The target is an ArsR/SmtB family transcription factor from Facklamia lactis. The binder, an antibody Fv, meets it at a site made of helices, loops and strands.

Target sequence: MNYEKLSDTLKSIADPNRLQIIELLSCGGLKACEILEFFNFSQPTLSYHMKVLCSEDLVHKSKEGRWIFYTLNEDKIAEIDSHLHQIFTKDKDHCLCDPIIKQRKKEKSND

Starting Fv: VH: EVQLLESGGGLVQPGGSLRLSCAVSGITFRKYIINWVRQAPGKGLEWIGIIAGRTLTKYATWAKGRFTISRDNSKNTVYLQMNSLRAEDTAVYYCARRSSESRPLSYLALWGQGTLVTVSS VL: DIQMTQSPSSVSASVGDRVTITCQSSPSDDDISVSWYQQKPGKAPKLLIYENTKLQSGVPSRFSGSGSGTDFTLTISSLQPEDFATYYCGGKEVGRLSVTFGGGTKVEIK

Modelled complex:
């Protein structure tokens, strides 16, 4: 795990609109104009958000004729989810406090 | 596998309110884009609105202001709140979703059975 | 929102007949995507055709869709007993979320 790289990726999603865009794209790929229909901001604002998300490989941009499509990079999202889960999950086997917690449980149950 | 089941229909007086439910069975409930569509007795289909994600909605112009679509992910349920009901709101109400394909916005592949709302004095 | 004008309102036909149903959209600066639905009494609609011409999985190949611009057609090449139903088009502008349905076409036994 590269914490600096993970931090850069997390900064790119630390915005209410970008979080909602990610959630929307988890429903499937969408045209830029379709995404815009769900939000009150302008097309240049959407383009900025999508540039930020694409720069961290969270979203892929493609063209189909005159239409711009965006899809979620589900592999990248799963990778981030896994890394955050590892960071947030208590490791009982390597926790310095684990013997203390077990001892306190024994003392309480004797009450 | 994935099923949609509407409930909450019934008789209501003009000016009243009613909340319909669309229970979604299957995996990944929050990833489905859910539409509401209604059909007055003996009449055609009329699109009401759509919800995507947790709070992203869009409504038909005639429905905006009176009808609100919401979801509760803990209950795997989408709701249609209907206010200031009128006789012309009498209809069977369906929830529907797109195919699981990569183009989710153009068609309604899976429909619930419908729930009847009757607005009458 | 676009309007979808569906015709005819009803068709009397026999098993084996070719049935053609049309929908016409009001003018739009956007492309129109049309889907076709079958509905039997007391049942929910069933998707037949999407994106103008694409056949939904599990739908018999006697159903076909055609059209572009503002004029769209559903064709049943050889009507079967189970095809007596009401048919609806649903139209949307490709860049929009709203859907407008046609008025429906009831296909009845002659």
């Amino acid at each position: 795990m590269n914490y600096e790289k993970l931090s850069d990726t997390l900064k790119s999603i630390a915005d209410p609109n970008r979080l909602q865009i990610i959630e929307l794209l988890s429903c499937g790929g969408l045209k830029a104009c379709e995404i815009l229909e769900f939000f009150n901001f302008s097309q240049p604002t959407l383009s900025y958000h999508m540039k930020v998300l694409c720069s961290e490989d969270l979203v892929h941009k493609s063209k189909e004729g005159r239409w711009i499509f965006y899809t979620l990079n589900e592999d990248k999202i799963a990778e981030i989810d896994s890394h955050l889960h590892q960071i947030f999950t208590k490791d009982k086997d390597h926790c310095l406090c684990d013997p203390i917690i077990k001892q306190r449980k024994k003392e309480k149950s004797n009450d | 596998e994935v099923q949609l089941l509407e409930s909450g229909g019934g008789l209501v007086q003009p000016g009243g309110s009613l909340r319909l439910s669309c229970a979604v069975s299957g995996i990944t409930f929050r990833k489905y884009i859910i539409n509401w569509v209604r059909q007055a007795p003996g009449k055609g289909l009329e699109w009401i609105g759509i919800i995507a994600g947790r709070t992203l909605t869009k409504y038909a112009t005639w429905a905006k202001g009176r009808f609100t679509i919401s979801r509760d992910n803990s209950k795997n349920t989408v709701y249609l709140q209907m206010n200031s009901l009128r006789a012309e709101d009498t209809a069977v109400y369906y929830c529907a979703r797109r195919s699981s394909e990569s183009r989710p916005l153009s068609y309604l592949a899976l429909w619930g059975q419908g729930t009847l709302v009757t607005v009458s004095s | 929102d676009i309007q979808m004008t569906q015709s005819p309102s009803s068709v009397s036909a026999s098993v084996g007949d070719r049935v053609t149903i049309t929908c016409q959209s009001s003018p739009s600066d956007d492309d129109i995507s049309v889907s076709w639905y079958q509905q039997k009494p007391g049942k929910a609609p069933k998707l037949l055709i999407y994106e103008n011409t694409k056949l939904q999985s599990g739908v018999p190949s006697r159903f076909s869709g055609s059209g572009s611009g503002t004029d769209f057609t559903l064709t049943i090449s050889s009507l079967q007993p189970e095809d007596f139903a009401t048919y609806y088009c649903g139209g949307k502008e490709v860049g929009r979320l709203s859907v407008t349905f046609g008025g429906g076409t009831k296909v009845e036994i002659k």

Numbering runs sequentially along each chain. Binder residues carry a VH or VL label, and unlabeled residues belong to the target. The site includes a hydrophobic patch around L24, F38 and F39, the acidic helix residues E23, E34 and E37, and a strand-and-loop region bearing E64, R66 and W67.

All structures and binding effects here are computed, and none has been tested in the lab. Each design is compared with the parent sequence, meaning the best one so far.

The first design combines VH T55->N, VH L56->V and VL D31->E, and is predicted to be far less sticky toward the target. In the parent, VH T55 hydrogen-bonds to Q20, VH L56 rests against Q20, L24, F38 and F39, and VL D31 forms a salt bridge with R66. These conservative-looking substitutions thus disturb two separate parts of the interface at once. The new complex cannot be modeled with confidence, so the cause stays unresolved, and the parent is kept.

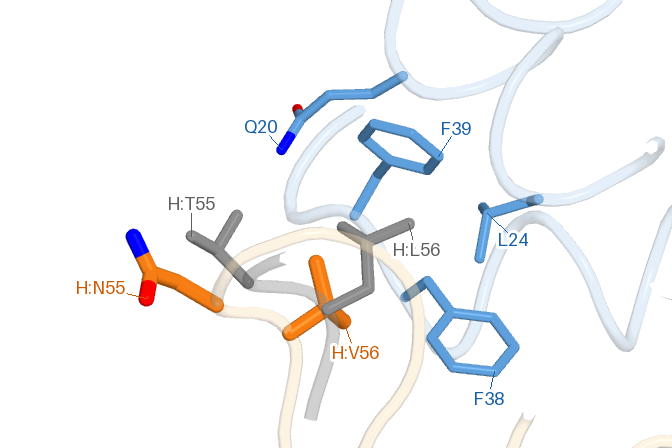
VH T55->N and VH L56->V beside Q20, L24, F38 and F39, with old side chains in gray, new ones in orange and target residues in blue. The close-ups each come from a single predicted structure, whose polar contacts are dashed; the discussion ignores those that don't recur across predictions.

When introduced together, VH R30->L, VH R54->P and VL G95->D impair predicted binding. VH R30 only grazes the target, and leucine finds no stable contact. Proline at VH 54 still touches E23 but gives up arginine's salt bridge and backbone hydrogen bond. Meanwhile, VL D95 gains a salt bridge with K31 and packs against C33. The losses, or proline's constraint on CDR-H2, may outweigh those gains, though no single substitution can be blamed. None is retained.

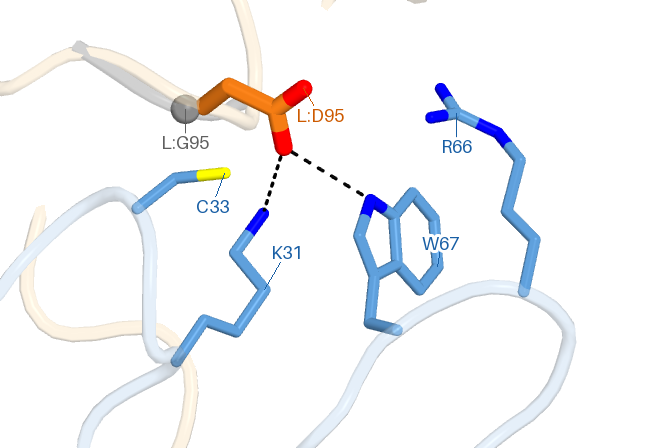
VL G95->D with target residues K31, C33, R66 and W67.

VL L97->V makes the binder more potent at binding in the model. Like leucine, valine at this CDR-L3 position packs against E37 and F38, and it adds a backbone hydrogen bond to E37. Neighboring VL R96 now packs against E37 too. The shorter side chain probably lets the loop settle closer to the helix while preserving hydrophobic contact. This becomes the parent sequence.

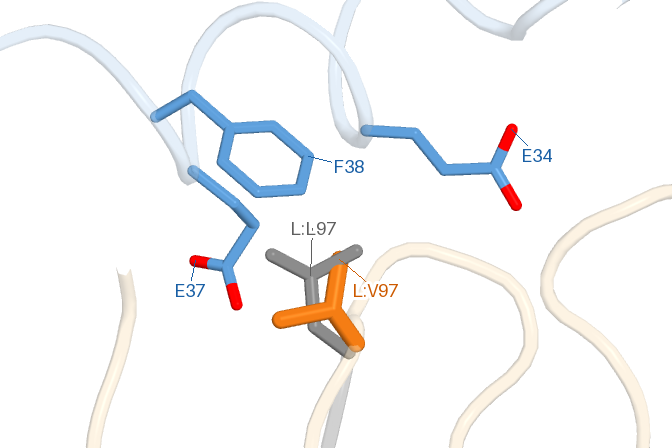
VL L97->V next to E34, E37 and F38.

Compared with that parent, VH L56->Y, VH S102->G and VL D29->K together are predicted to reduce affinity sharply. Tyrosine keeps leucine's partners and adds a hydrogen bond to the Q20 backbone, while VH 102 and VL 29 have little target contact before or after. Elsewhere, VH K31 gains a salt bridge with E74, but VH T55 loses its bond to Q20, VH I50 leaves F38 and VH P104 leaves G28. The bulky ring may displace its neighbors, although glycine could also loosen CDR-H3. The parent stays.

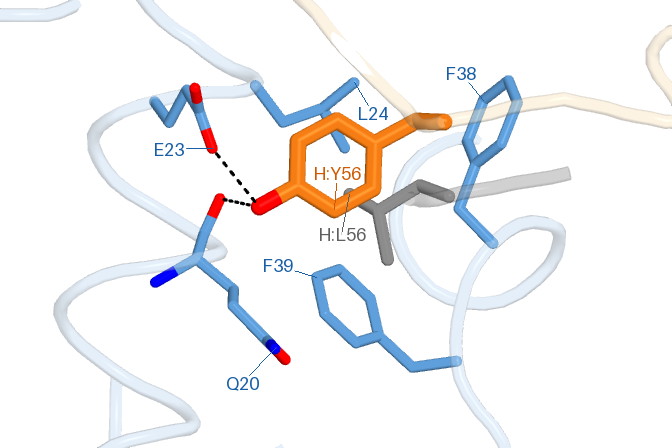
VH L56->Y among Q20, E23, L24, F38 and F39.

On its own, VH L56->I leaves the binder less sticky in the prediction. Isoleucine touches Q20, L24 and F38 but misses F39. Nearby, VH A52 loses F38 and VH T55 loses its bond to Q20, though VH K58 gains a hydrogen bond to the E37 backbone. Isoleucine is the same size as leucine but branches closer to the backbone, which suggests that shape matters in this patch. Leucine is kept.

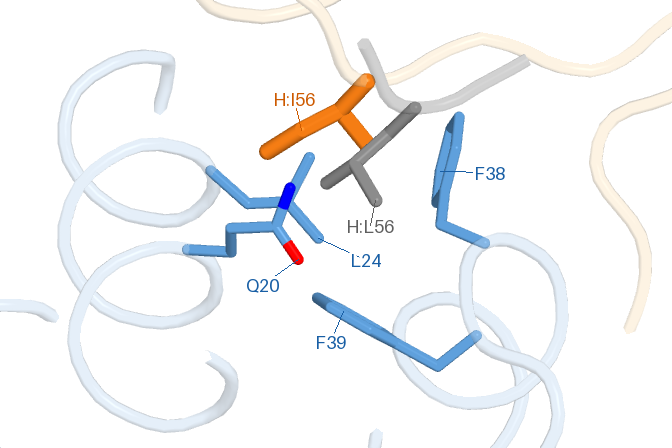
VH L56->I with Q20, L24, F38 and F39.

Introducing VL V94->S, VL G95->S and VL R96->K improves predicted binding. Serine at VL 94 keeps valine's contact with W67 but drops the one with K31. At VL 95, where glycine only skims the surface, serine packs against C33 and W67. Lysine at VL 96 gives up arginine's packing and salt bridge with E37. A closer fit of small residues around W67 may more than repay that loss, but this comparison cannot divide the credit. All three pass into the new parent sequence.

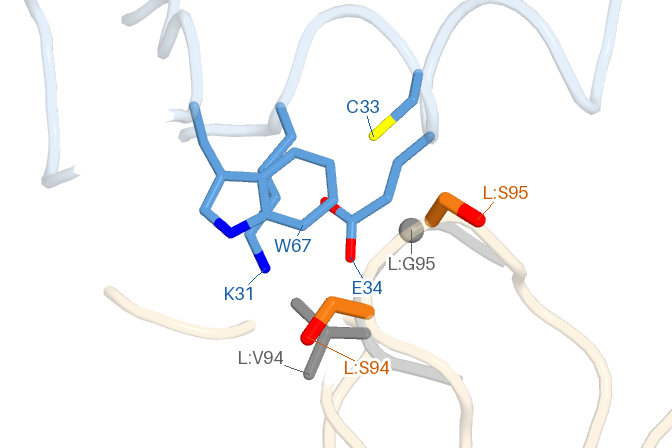
VL V94->S and VL G95->S near K31, C33, E34 and W67.

VL N52->T is expected to make the binder neither more nor less potent. Neither asparagine nor threonine at this CDR-L2 position makes lasting contact with the target, so exchanging one small polar group for another probably has little to act on. The parent is unchanged.

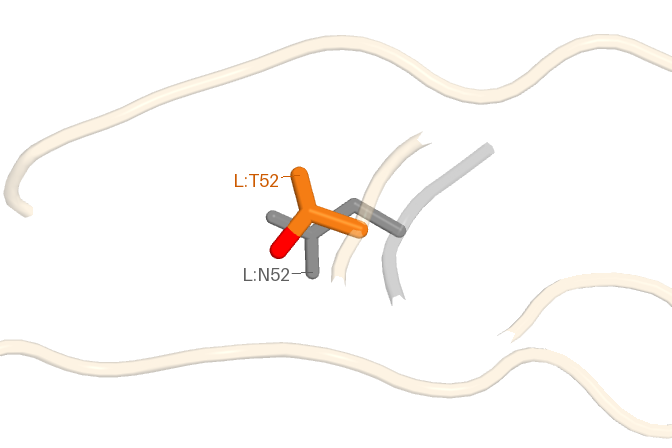
VL N52->T, with no target residue close enough to be drawn.

Relative to the parent, VH R54->E is predicted to roughly preserve affinity. Arginine packs against E23 and forms both a salt bridge and a backbone hydrogen bond with it, whereas glutamate hardly reaches it. The contacts do not explain why this charge reversal costs so little. It does suggest that losing the salt bridge is not enough to account for the earlier setback involving VH R54->P. Arginine stays.

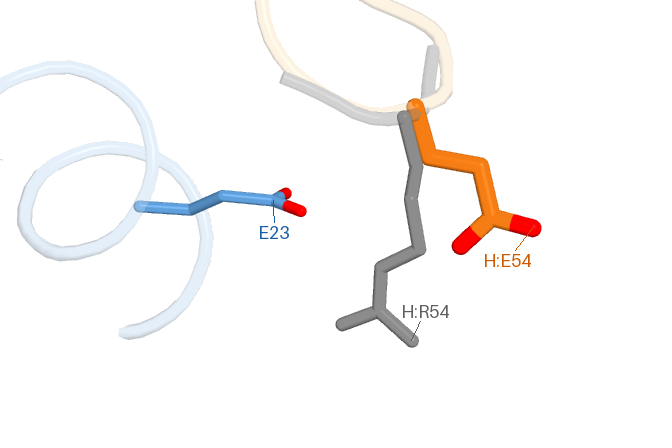
VH R54->E beside E23.

With VH E101->P, the modeled binder is about as sticky as before. Both glutamate and proline lightly brush C27, G28 and G29. This CDR-H3 position appears to need no charge and to tolerate a stiffer backbone, but the substitution offers no clear gain and is set aside.

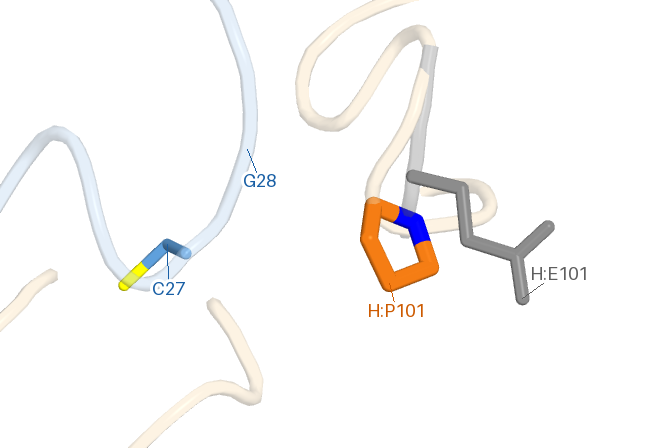
VH E101->P near C27 and G28.

When placed in the parent, VH S102->F has little effect on predicted binding. Serine only grazes G29 and F69, and phenylalanine grazes just G29. A large hydrophobic ring generally helps when it has somewhere to bury itself, and this one seems to find no such place on the target. Serine remains.

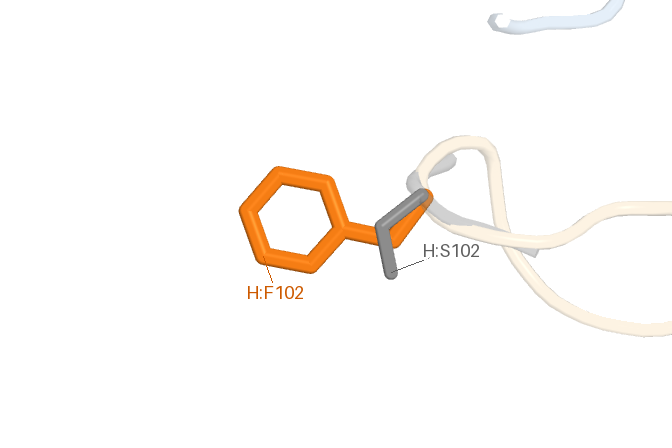
VH S102->F, with no target residue within drawing range.

VL K96->R leaves predicted potency essentially unchanged. Like lysine, the restored arginine makes only glancing contact with E34 and E37, and its former salt bridge does not return. This suggests that the earlier gain in CDR-L3 comes from one or both serines. The parent keeps lysine.

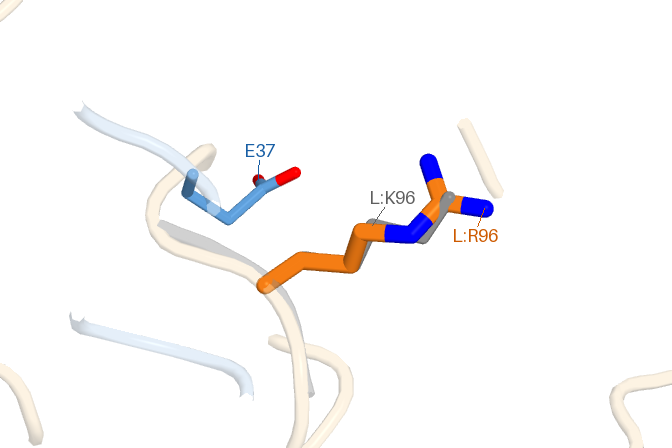
VL K96->R next to E37.

Compared with the parent, VH L108->F, VL S94->P and VL V99->L are together predicted to maintain affinity. VH 108 and VL 99 make no steady target contact in either form, and proline at VL 94 lies against W67 as serine does. Elsewhere, VL D30 picks up R66 and W67 and VL V97 reaches E34, while VH K31 loses S26 and VH P104 loses G29. These shifts may simply balance out, and the substitutions are not carried forward.

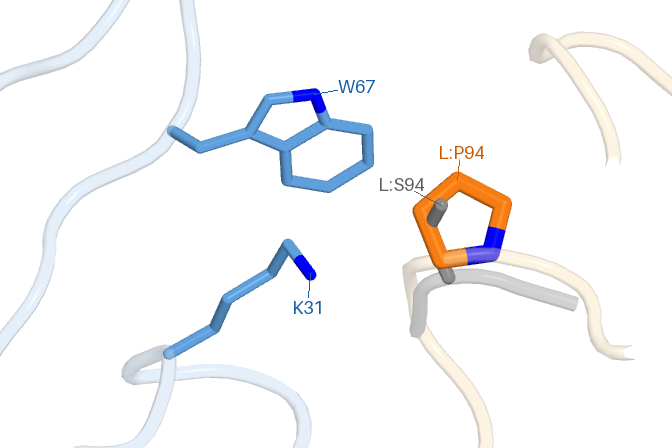
VL S94->P with target residues K31 and W67.

Combining VH E101->P, VH R103->L and VL K96->R makes the binder less sticky in the model. VH R103 forms a salt bridge with E64, despite sitting near the like charge of K31, whereas leucine has no stable target contact. VH R54 also loses its packing and salt bridge with E23, and VH P104 loses G28. Since the other two substitutions are each about neutral alone, the missing arginine is the likeliest cause, though a combined effect is possible. The parent stands.

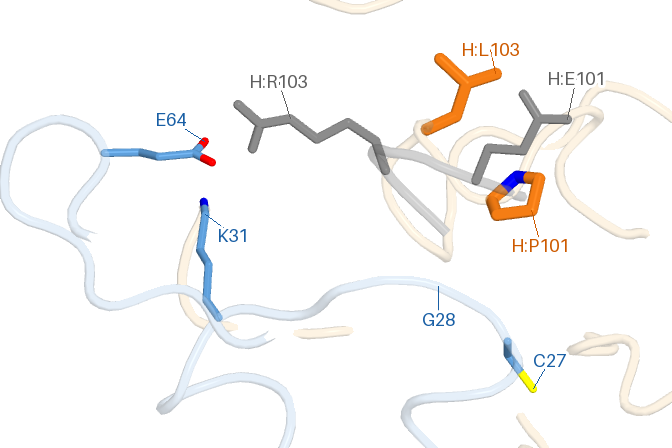
VH E101->P and VH R103->L with C27, G28, K31 and E64.

Introduced alone, VH L56->V impairs predicted binding. Valine contacts Q20, L24 and F38 but falls short of F39, and VH A52 loses F38, both as with isoleucine. New contacts, including VH K58 against F38 and a salt bridge from VH K31 to E74, apparently do not compensate. Branching next to the backbone seems a poor fit here, and it may contribute to the first design's result. Leucine stays.

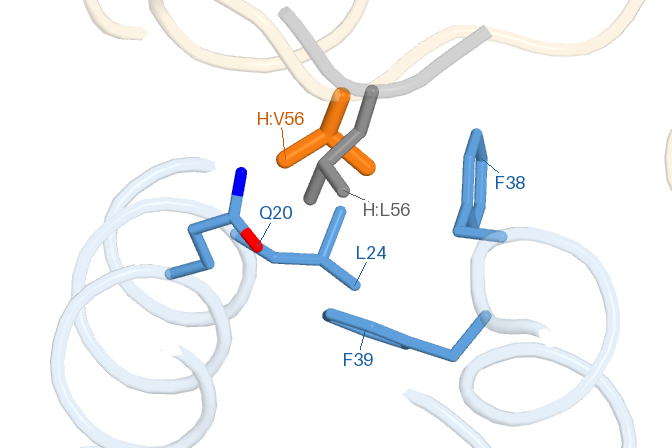
VH L56->V facing Q20, L24, F38 and F39.

The best design overall carries VL V94->S, VL G95->S, VL R96->K and VL L97->V, all in CDR-L3. It is predicted to bind better than the starting Fv, and its interface is modeled with confidence.

Final Fv: VH: EVQLLESGGGLVQPGGSLRLSCAVSGITFRKYIINWVRQAPGKGLEWIGIIAGRTLTKYATWAKGRFTISRDNSKNTVYLQMNSLRAEDTAVYYCARRSSESRPLSYLALWGQGTLVTVSS VL: DIQMTQSPSSVSASVGDRVTITCQSSPSDDDISVSWYQQKPGKAPKLLIYENTKLQSGVPSRFSGSGSGTDFTLTISSLQPEDFATYYCGGKESSKVSVTFGGGTKVEIK

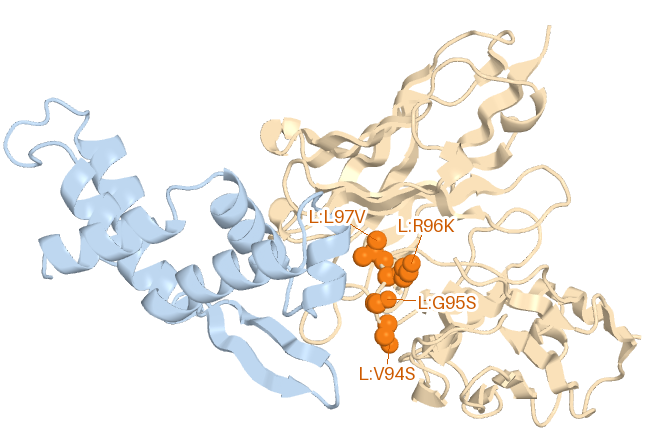
The final complex, with the target in pale blue, the binder in pale orange and side chains that differ from the start as orange spheres.

For this target, the predictions favor leucine at VH 56, spanning Q20, L24, F38 and F39, with VH T55 bonding to Q20 and VH I50 and VH A52 against F38. In CDR-L3 they favor compact side chains: serine at VL 94 and VL 95 against W67, and valine at VL 97 against E37 and F38. VH P104 and VH L105 cover the surface around L30, though neither is varied here.

Among the charges, the predictions support keeping VH R103 opposite E64. The salt bridges from VH K58 to E37, VL K92 to E34 and VL D31 to R66 persist without being tested individually, while the one from VH R54 to E23 appears dispensable. The models argue against isoleucine or valine at VH 56 and, less certainly, against tyrosine there, proline at VH 54 and leucine at VH 103. They show little to gain from the substitutions tried at the fringe positions VH 101, VH 102 and VL 52.